The starting design is an antibody Fv that sits against helices and an adjoining loop of a winged helix family transcriptional regulator from Helicobacter pylori.

Target sequence: MNVKGKKEILAPKTAQLLEYFLEHKGQIISSQALENNLWEQAIDDSTLRTYIKVLRKLLGKDCIETHKGVGYRFNPL

Starting design: VH: EVQLVESGGGLVQPGGSLRLSCAASGFTISYYQMHWVRQSPGKGLEWVARILPIASIARYADSVKGRFTISADTSKNTAYLQMNSLRAEDTAIYYCSRAMDMLVPVPQYWGQGTLVTVSS VL: DIQMTQSPILLSASVGDRVTITCRASQDIDDDLAWYQQRTNGSPRLLIYSASNLQSGVPSRFSGSRSGTDFTLTISSLQPEDEADYYCQQYESDPYTFGAGTKVEIK

All structures are models, and every effect on binding is computed from them rather than measured. Residues are numbered sequentially along each chain.

Heavy-chain Ile57, in CDR-H2, rests on target Leu59, Cys63, Phe74 and Pro76, while heavy-chain Met102 and Leu103, in CDR-H3, lie around target Thr14 and Ala15. Heavy-chain Gln33 and Arg50 hydrogen-bond to the backbone of target Leu58. Heavy-chain Arg59 bonds to the backbone of target Leu59 and pairs with Asp62, and light-chain Asp32 and Glu92 form salt bridges with target Lys57.

The first mutant has tyrosine in place of heavy-chain Leu103, which touches target Lys7, Leu10, Ala11, Thr14 and Val54. Once tyrosine is introduced, the predicted interaction persists essentially unaltered, and leucine stays. The mutant cannot be placed reliably, so its contacts are unknown.

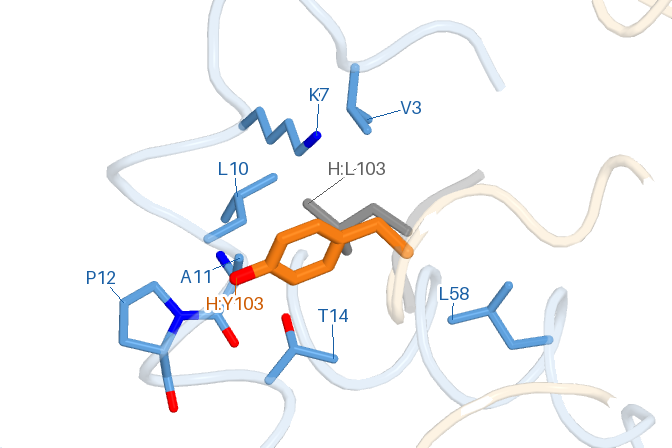
Tyrosine (orange) in place of heavy-chain Leu103 (gray), overlaid on the earlier pose near target Lys7, Leu10, Ala11 and Thr14 (blue). Here and below, any dashes link polar atoms that lie close in one sampled model; the text counts only contacts that most of the models share.

The next mutant has isoleucine in place of the same heavy-chain Leu103. The expectation is that binding is about unchanged, and the mutation is set aside. Isoleucine retains only target Thr14, while heavy-chain Tyr31 gains target Glu19, suggesting that leucine's broader packing is dispensable.

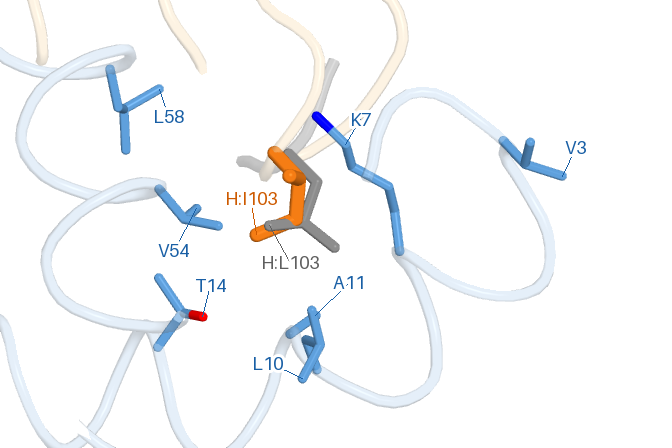
Isoleucine in place of heavy-chain Leu103, with target Leu10, Ala11, Thr14 and Val54.

Serine in place of light-chain Asp30 alters a CDR-L1 residue with no stable target contact. This variant is predicted to bind about as well as the running best and is not kept. Its pose is too uncertain to interpret.

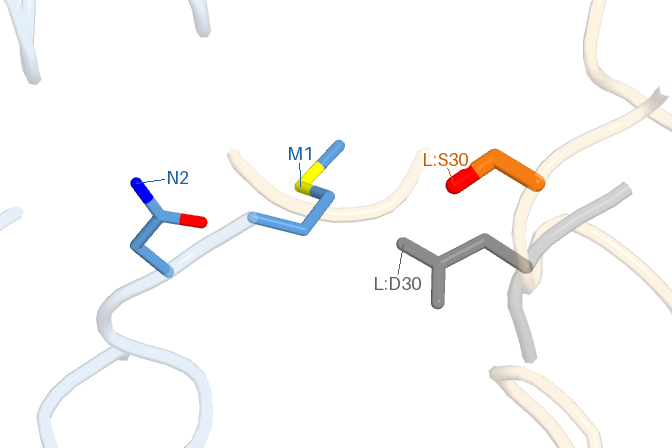
Serine in place of light-chain Asp30, with target Met1 and Asn2.

Methionine in place of light-chain Tyr49 changes a framework residue that also lacks a lasting contact. Relative to the running best, the modelled association hardly changes, and tyrosine stays. Methionine does not engage the target either, which probably explains the indifference.

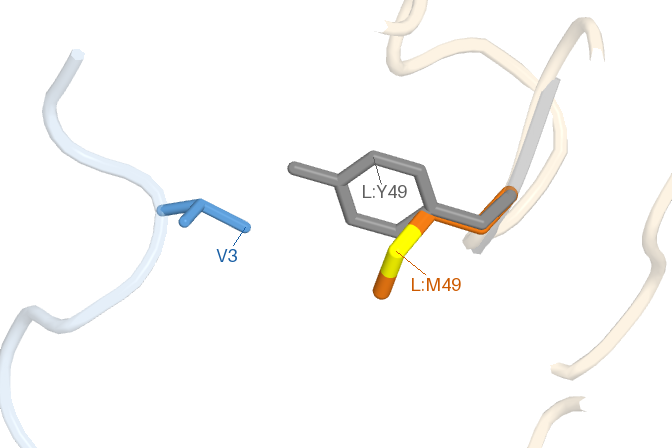
Methionine in place of light-chain Tyr49, near target Val3, with the earlier binder overlaid on the new pose.

Glutamate in place of heavy-chain Leu52 puts a charge where CDR-H2 grazes target Leu18 and Leu59. For this binder, the computed association is disfavored relative to the running best, so leucine remains. No dependable pose emerges, but a carboxylate would plausibly be costly to desolvate beside leucines.

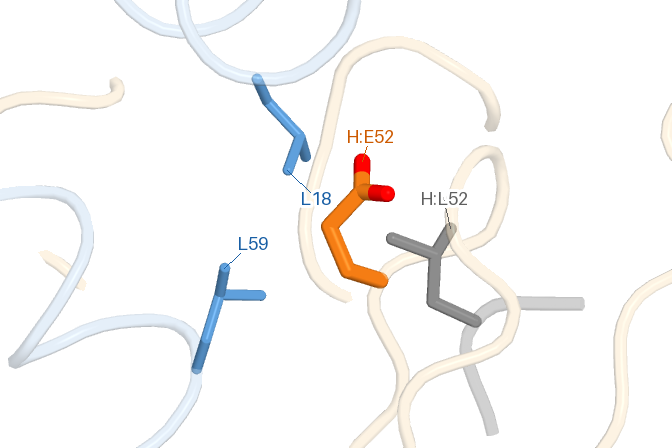
Glutamate in place of heavy-chain Leu52, with target Leu18 and Leu59.

Threonine in place of light-chain Ser50 adds a methyl group at a CDR-L2 position without persistent target contact. Once it is introduced, the predicted interaction stays much the same, and the starting design remains the running best. Threonine likewise finds no partner.

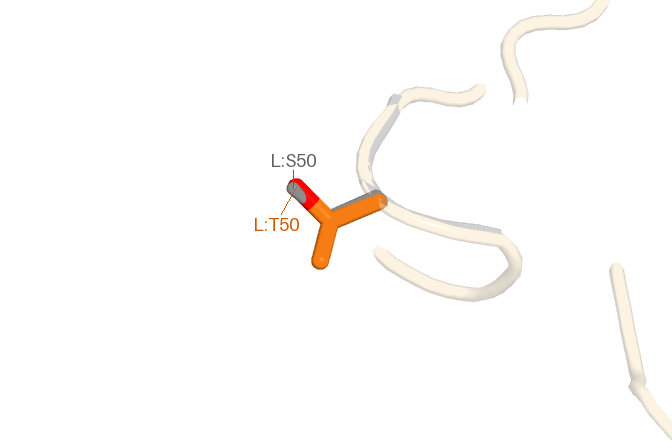
Threonine in place of light-chain Ser50, with the earlier binder overlaid on the new pose.

Leucine in place of heavy-chain Pro105 changes a CDR-H3 residue that has no consistent hold on the target. The prediction is that leucine strengthens binding, and this mutant becomes the running best. Leucine lies against target Val54, Lys57 and Leu58, probably burying additional nonpolar surface. The pose also shifts: heavy-chain Tyr31 reaches target Ala11 and Pro12, and heavy-chain Ile54 reaches target Glu19. Heavy-chain Gln33 loses its bond to target Leu58, and heavy-chain Ile57 leaves target Cys63 and Phe74.

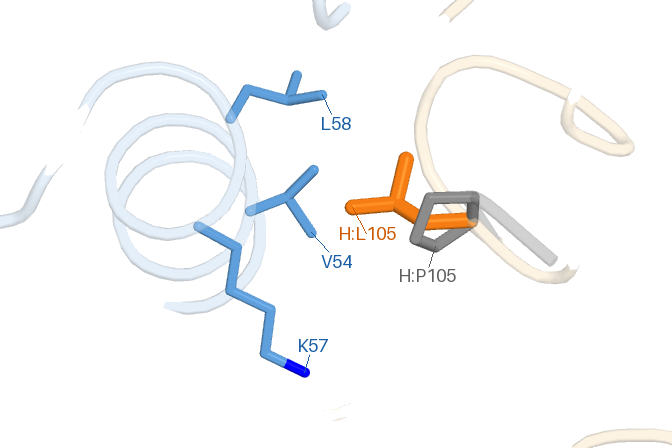
Leucine in place of heavy-chain Pro105, near target Val54, Lys57 and Leu58, with the earlier binder overlaid on the new pose.

Leucine in place of heavy-chain Tyr31 removes a CDR-H1 ring that now rests on target Ala11, Pro12 and Ala15. This variant is expected to bind less tightly than the running best and is dropped. Leucine only brushes target Pro12 and Ala15, and heavy-chain Leu103 loses target Val54. The shorter side chain seems to fit this surface less well.

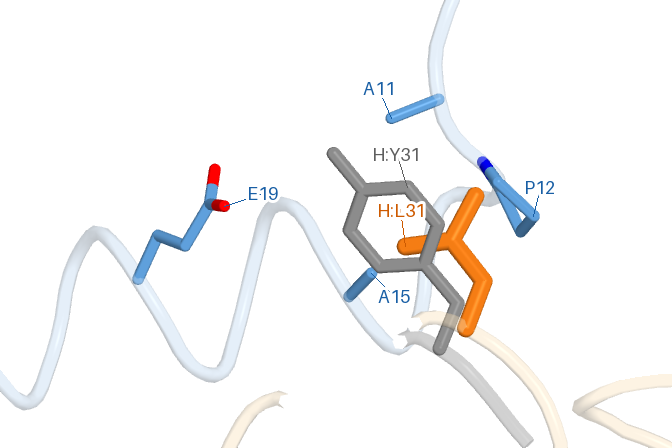
Leucine in place of heavy-chain Tyr31, with target Ala11, Pro12, Ala15 and Glu19.

Threonine in place of light-chain Pro95 alters a CDR-L3 residue with no sustained target contact. Relative to the running best, the predicted association strengthens, and the mutation is carried forward. Threonine makes no lasting contact itself, but the pose moves. Heavy-chain Tyr31 trades target Ala11 and Pro12 for packing and a hydrogen bond with Glu19. Heavy-chain Leu52 settles onto target Leu59, whose backbone loses its bond to heavy-chain Arg59. The benefit is presumably indirect, perhaps through a change in loop shape.

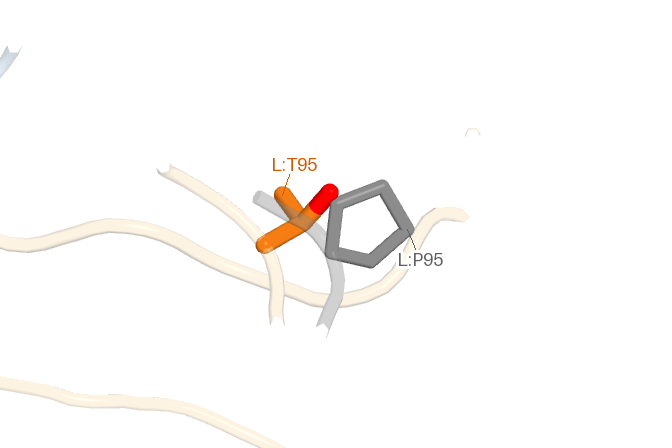
Threonine in place of light-chain Pro95, with the earlier binder overlaid on the new pose.

Tryptophan in place of heavy-chain Tyr31 enlarges a side chain that now covers target Ala15, Leu18 and Glu19 and hydrogen-bonds to the last. For this binder, the modelled association is disfavored relative to the running best, and tyrosine stays. Tryptophan touches the same residues without the hydrogen bond. As the pose shifts, heavy-chain Leu52 leaves target Leu59 and light-chain Glu92 loses a backbone hydrogen bond with target Lys61. Tyrosine's size, and in this pose its hydroxyl, appear to suit the site.

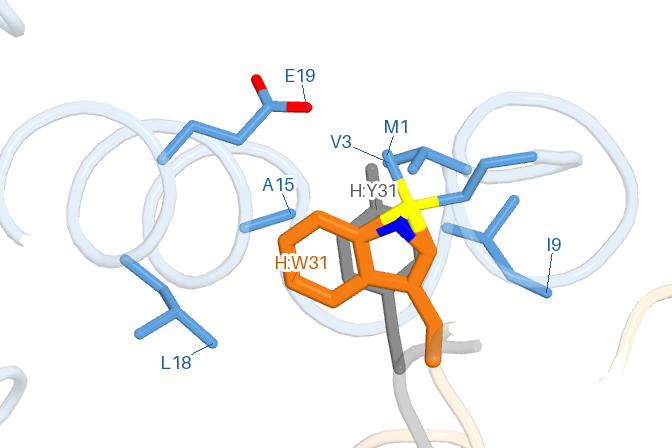
Tryptophan in place of heavy-chain Tyr31, with target Ala15, Leu18 and Glu19.

Glutamine in place of heavy-chain Leu103 brings an amide to a position now touching target Tyr51 and Val54. Once glutamine is introduced, the computed interaction strengthens, giving a new running best. Glutamine keeps target Val54 and hydrogen-bonds to Thr14. That bond may supply what leucine and isoleucine cannot, although isoleucine and tyrosine were tested before the pose moved.

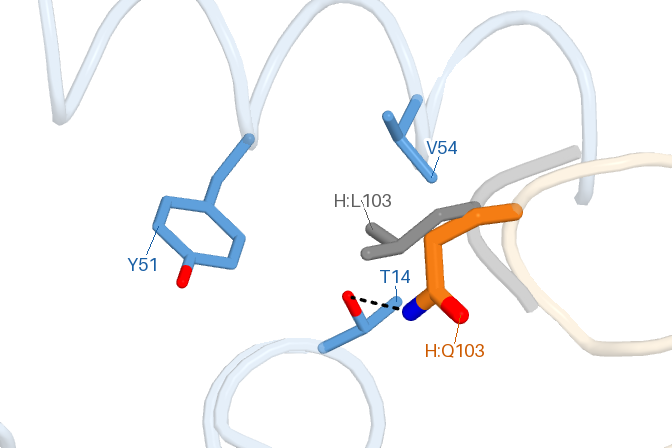
Glutamine in place of heavy-chain Leu103, with target Thr14, Tyr51 and Val54.

Glutamate in place of heavy-chain Leu52 recurs, with the leucine now seated against target Leu58 and Leu59. The expectation is that it greatly weakens binding, and it is discarded. The pose is again unresolved. The larger penalty would fit a charge entering a nonpolar site that has become more closely packed.

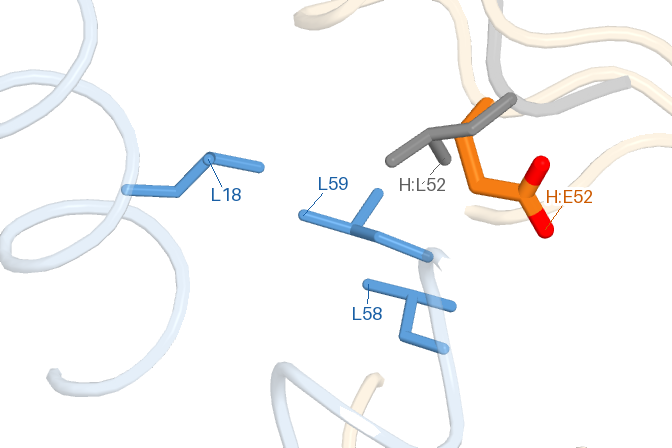
Glutamate in place of heavy-chain Leu52, with target Leu18, Leu58 and Leu59.

Tyrosine in place of heavy-chain Ala55 adds bulk where CDR-H2 lightly meets target Leu22 and Leu59. This variant is predicted to bind far less tightly than the running best, so alanine stays. Tyrosine contacts target Leu18 and hydrogen-bonds to Glu19, but the pose changes. Despite new packing on target Pro12 and Tyr51, heavy-chain Tyr31 no longer rests on target Leu18 and Glu19, and heavy-chain Gln33 loses its regained bond to target Leu58. The new ring probably displaces heavy-chain Tyr31.

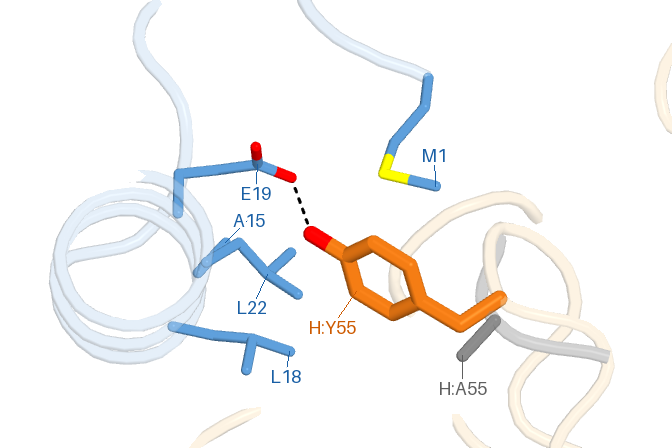
Tyrosine in place of heavy-chain Ala55, near target Leu18, Glu19 and Leu22, with the earlier binder overlaid on the new pose.

Tyrosine in place of light-chain Asp94 changes a CDR-L3 residue that touches target Gly60, hydrogen-bonds to the Lys61 backbone and lies near the similarly charged Asp62. Relative to the running best, the modelled association weakens sharply, and aspartate is retained. Tyrosine keeps only target Gly60, and the heavy chain gains some contacts while losing others with target Leu18, Leu22 and Val54. The backbone bond and compact fit apparently outweigh any charge repulsion.

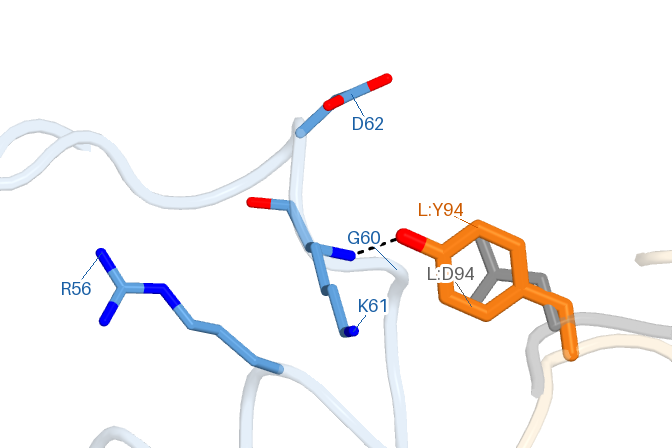
Tyrosine in place of light-chain Asp94, with target Gly60, Lys61 and Asp62.

Phenylalanine in place of heavy-chain Met102 puts a ring where methionine lies among target Thr14, Ala15 and Leu58. For this binder, the predicted association is strongly disfavored relative to the running best, and methionine remains. Phenylalanine keeps those neighbors and adds target Leu18, so the contacts do not explain the loss. A rigid ring may fit less comfortably than a flexible chain.

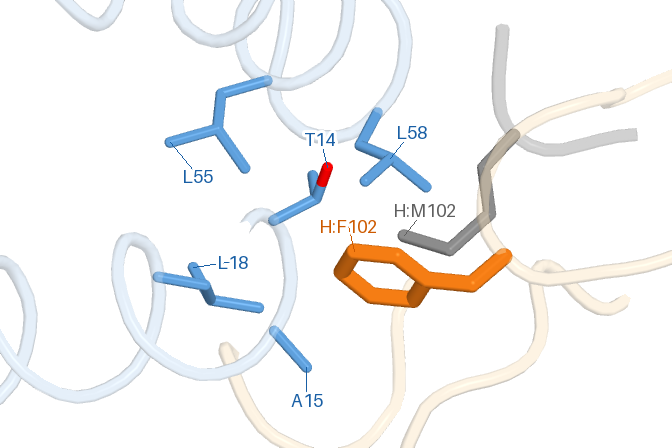
Phenylalanine in place of heavy-chain Met102, with target Thr14, Ala15, Leu18 and Leu58.

Leucine in place of heavy-chain Pro107 changes a CDR-H3 residue without a stable target contact. Once leucine is introduced, the predicted interaction strengthens, and the mutant becomes the running best. Leucine does not engage the target either, and heavy-chain Arg50 loses its bond to the backbone of target Leu58. The contacts leave the gain unexplained, though altered loop conformation is possible.

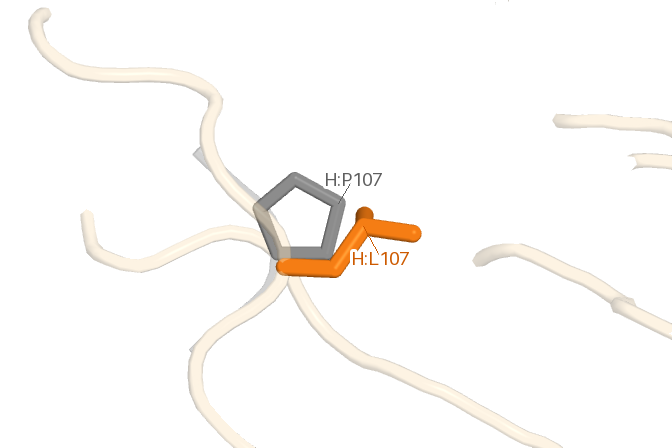
Leucine in place of heavy-chain Pro107.

Glutamate in place of heavy-chain Arg50 reverses the charge of a residue that now only skims target Lys57, Leu58, Leu59 and Gly60. The prediction is that binding weakens greatly, so arginine stays. Glutamate just reaches target Leu58 in a shifted pose. Heavy-chain Arg59 gains a bond to that residue's backbone, but heavy-chain Gln33 loses its bond to target Lys57 and heavy-chain Leu52 leaves target Leu59. Backbone carbonyls at this helix end may favor a nearby positive charge even without a direct bond.

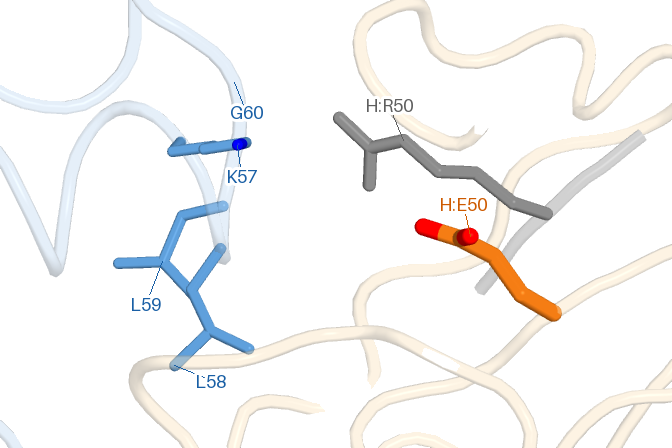
Glutamate in place of heavy-chain Arg50, with target Lys57, Leu58, Leu59 and Gly60.

Tyrosine in place of heavy-chain Ile57 enlarges a residue that again sits on target Leu59, Cys63, Phe74 and Pro76. This variant is expected to bind far less tightly than the running best and is not adopted. Tyrosine lies on target Leu58 and Leu59 and hydrogen-bonds to the Leu59 and Gly60 backbone. Heavy-chain Ile54 gains target Leu18 and Glu19, but heavy-chain Tyr31 leaves target Leu18 and heavy-chain Gln33 loses its backbone bonds. The new contacts seem not to repay these losses and the vacated hydrophobic patch.

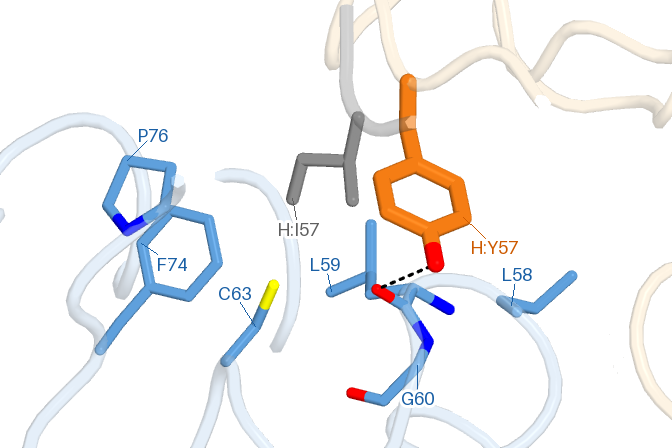
Tyrosine in place of heavy-chain Ile57, with target Leu58, Leu59, Gly60, Cys63, Phe74 and Pro76.

The best design overall carries glutamine in place of heavy-chain Leu103, leucines in place of heavy-chain Pro105 and Pro107, and threonine in place of light-chain Pro95. It is predicted to bind far better than the starting design, and its interface is modelled with confidence.

Final design: VH: EVQLVESGGGLVQPGGSLRLSCAASGFTISYYQMHWVRQSPGKGLEWVARILPIASIARYADSVKGRFTISADTSKNTAYLQMNSLRAEDTAIYYCSRAMDMQVLVLQYWGQGTLVTVSS VL: DIQMTQSPILLSASVGDRVTITCRASQDIDDDLAWYQQRTNGSPRLLIYSASNLQSGVPSRFSGSRSGTDFTLTISSLQPEDEADYYCQQYESDTYTFGAGTKVEIK

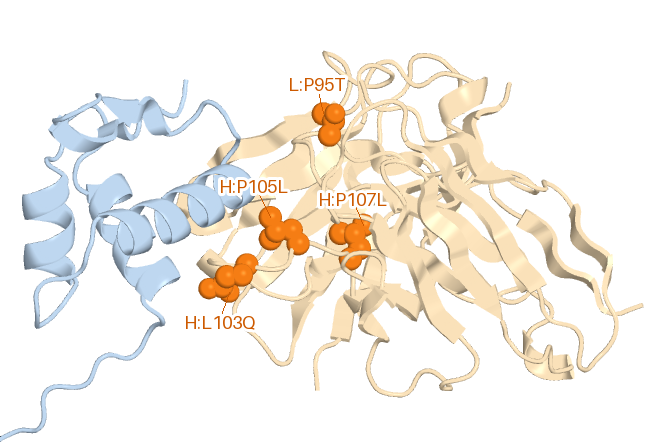
The final complex, with the target pale blue, the binder pale orange and the side chains that differ from the start as orange spheres.

The predictions favor a binder that covers this target's nonpolar surface with aliphatic side chains. Heavy-chain Leu52, Met102 and Leu105 surround target Leu58, heavy-chain Ile54 meets target Leu22, and heavy-chain Ile57 fills the patch formed by target Leu59, Cys63, Phe74 and Pro76.

Around this core they favor well-placed polar groups: heavy-chain Tyr31 for target Glu19, heavy-chain Gln103 for target Thr14, heavy-chain Gln33 for the backbone of target Lys57 and Leu58, and light-chain Asp94 for that of target Lys61. The modelled salt bridges join light-chain Asp32 to target Lys57, light-chain Glu92 to target Lys61 and heavy-chain Arg59 to target Asp62, though no mutant tests them directly. Heavy-chain Leu107 and light-chain Thr95 are preferred to proline, probably for indirect reasons.

The predictions disfavor negative charge at heavy-chain positions 50 and 52, leucine or tryptophan at heavy-chain position 31, and the aromatic rings tried at heavy-chain positions 55, 57 and 102 and light-chain position 94, even where those rings make new contacts.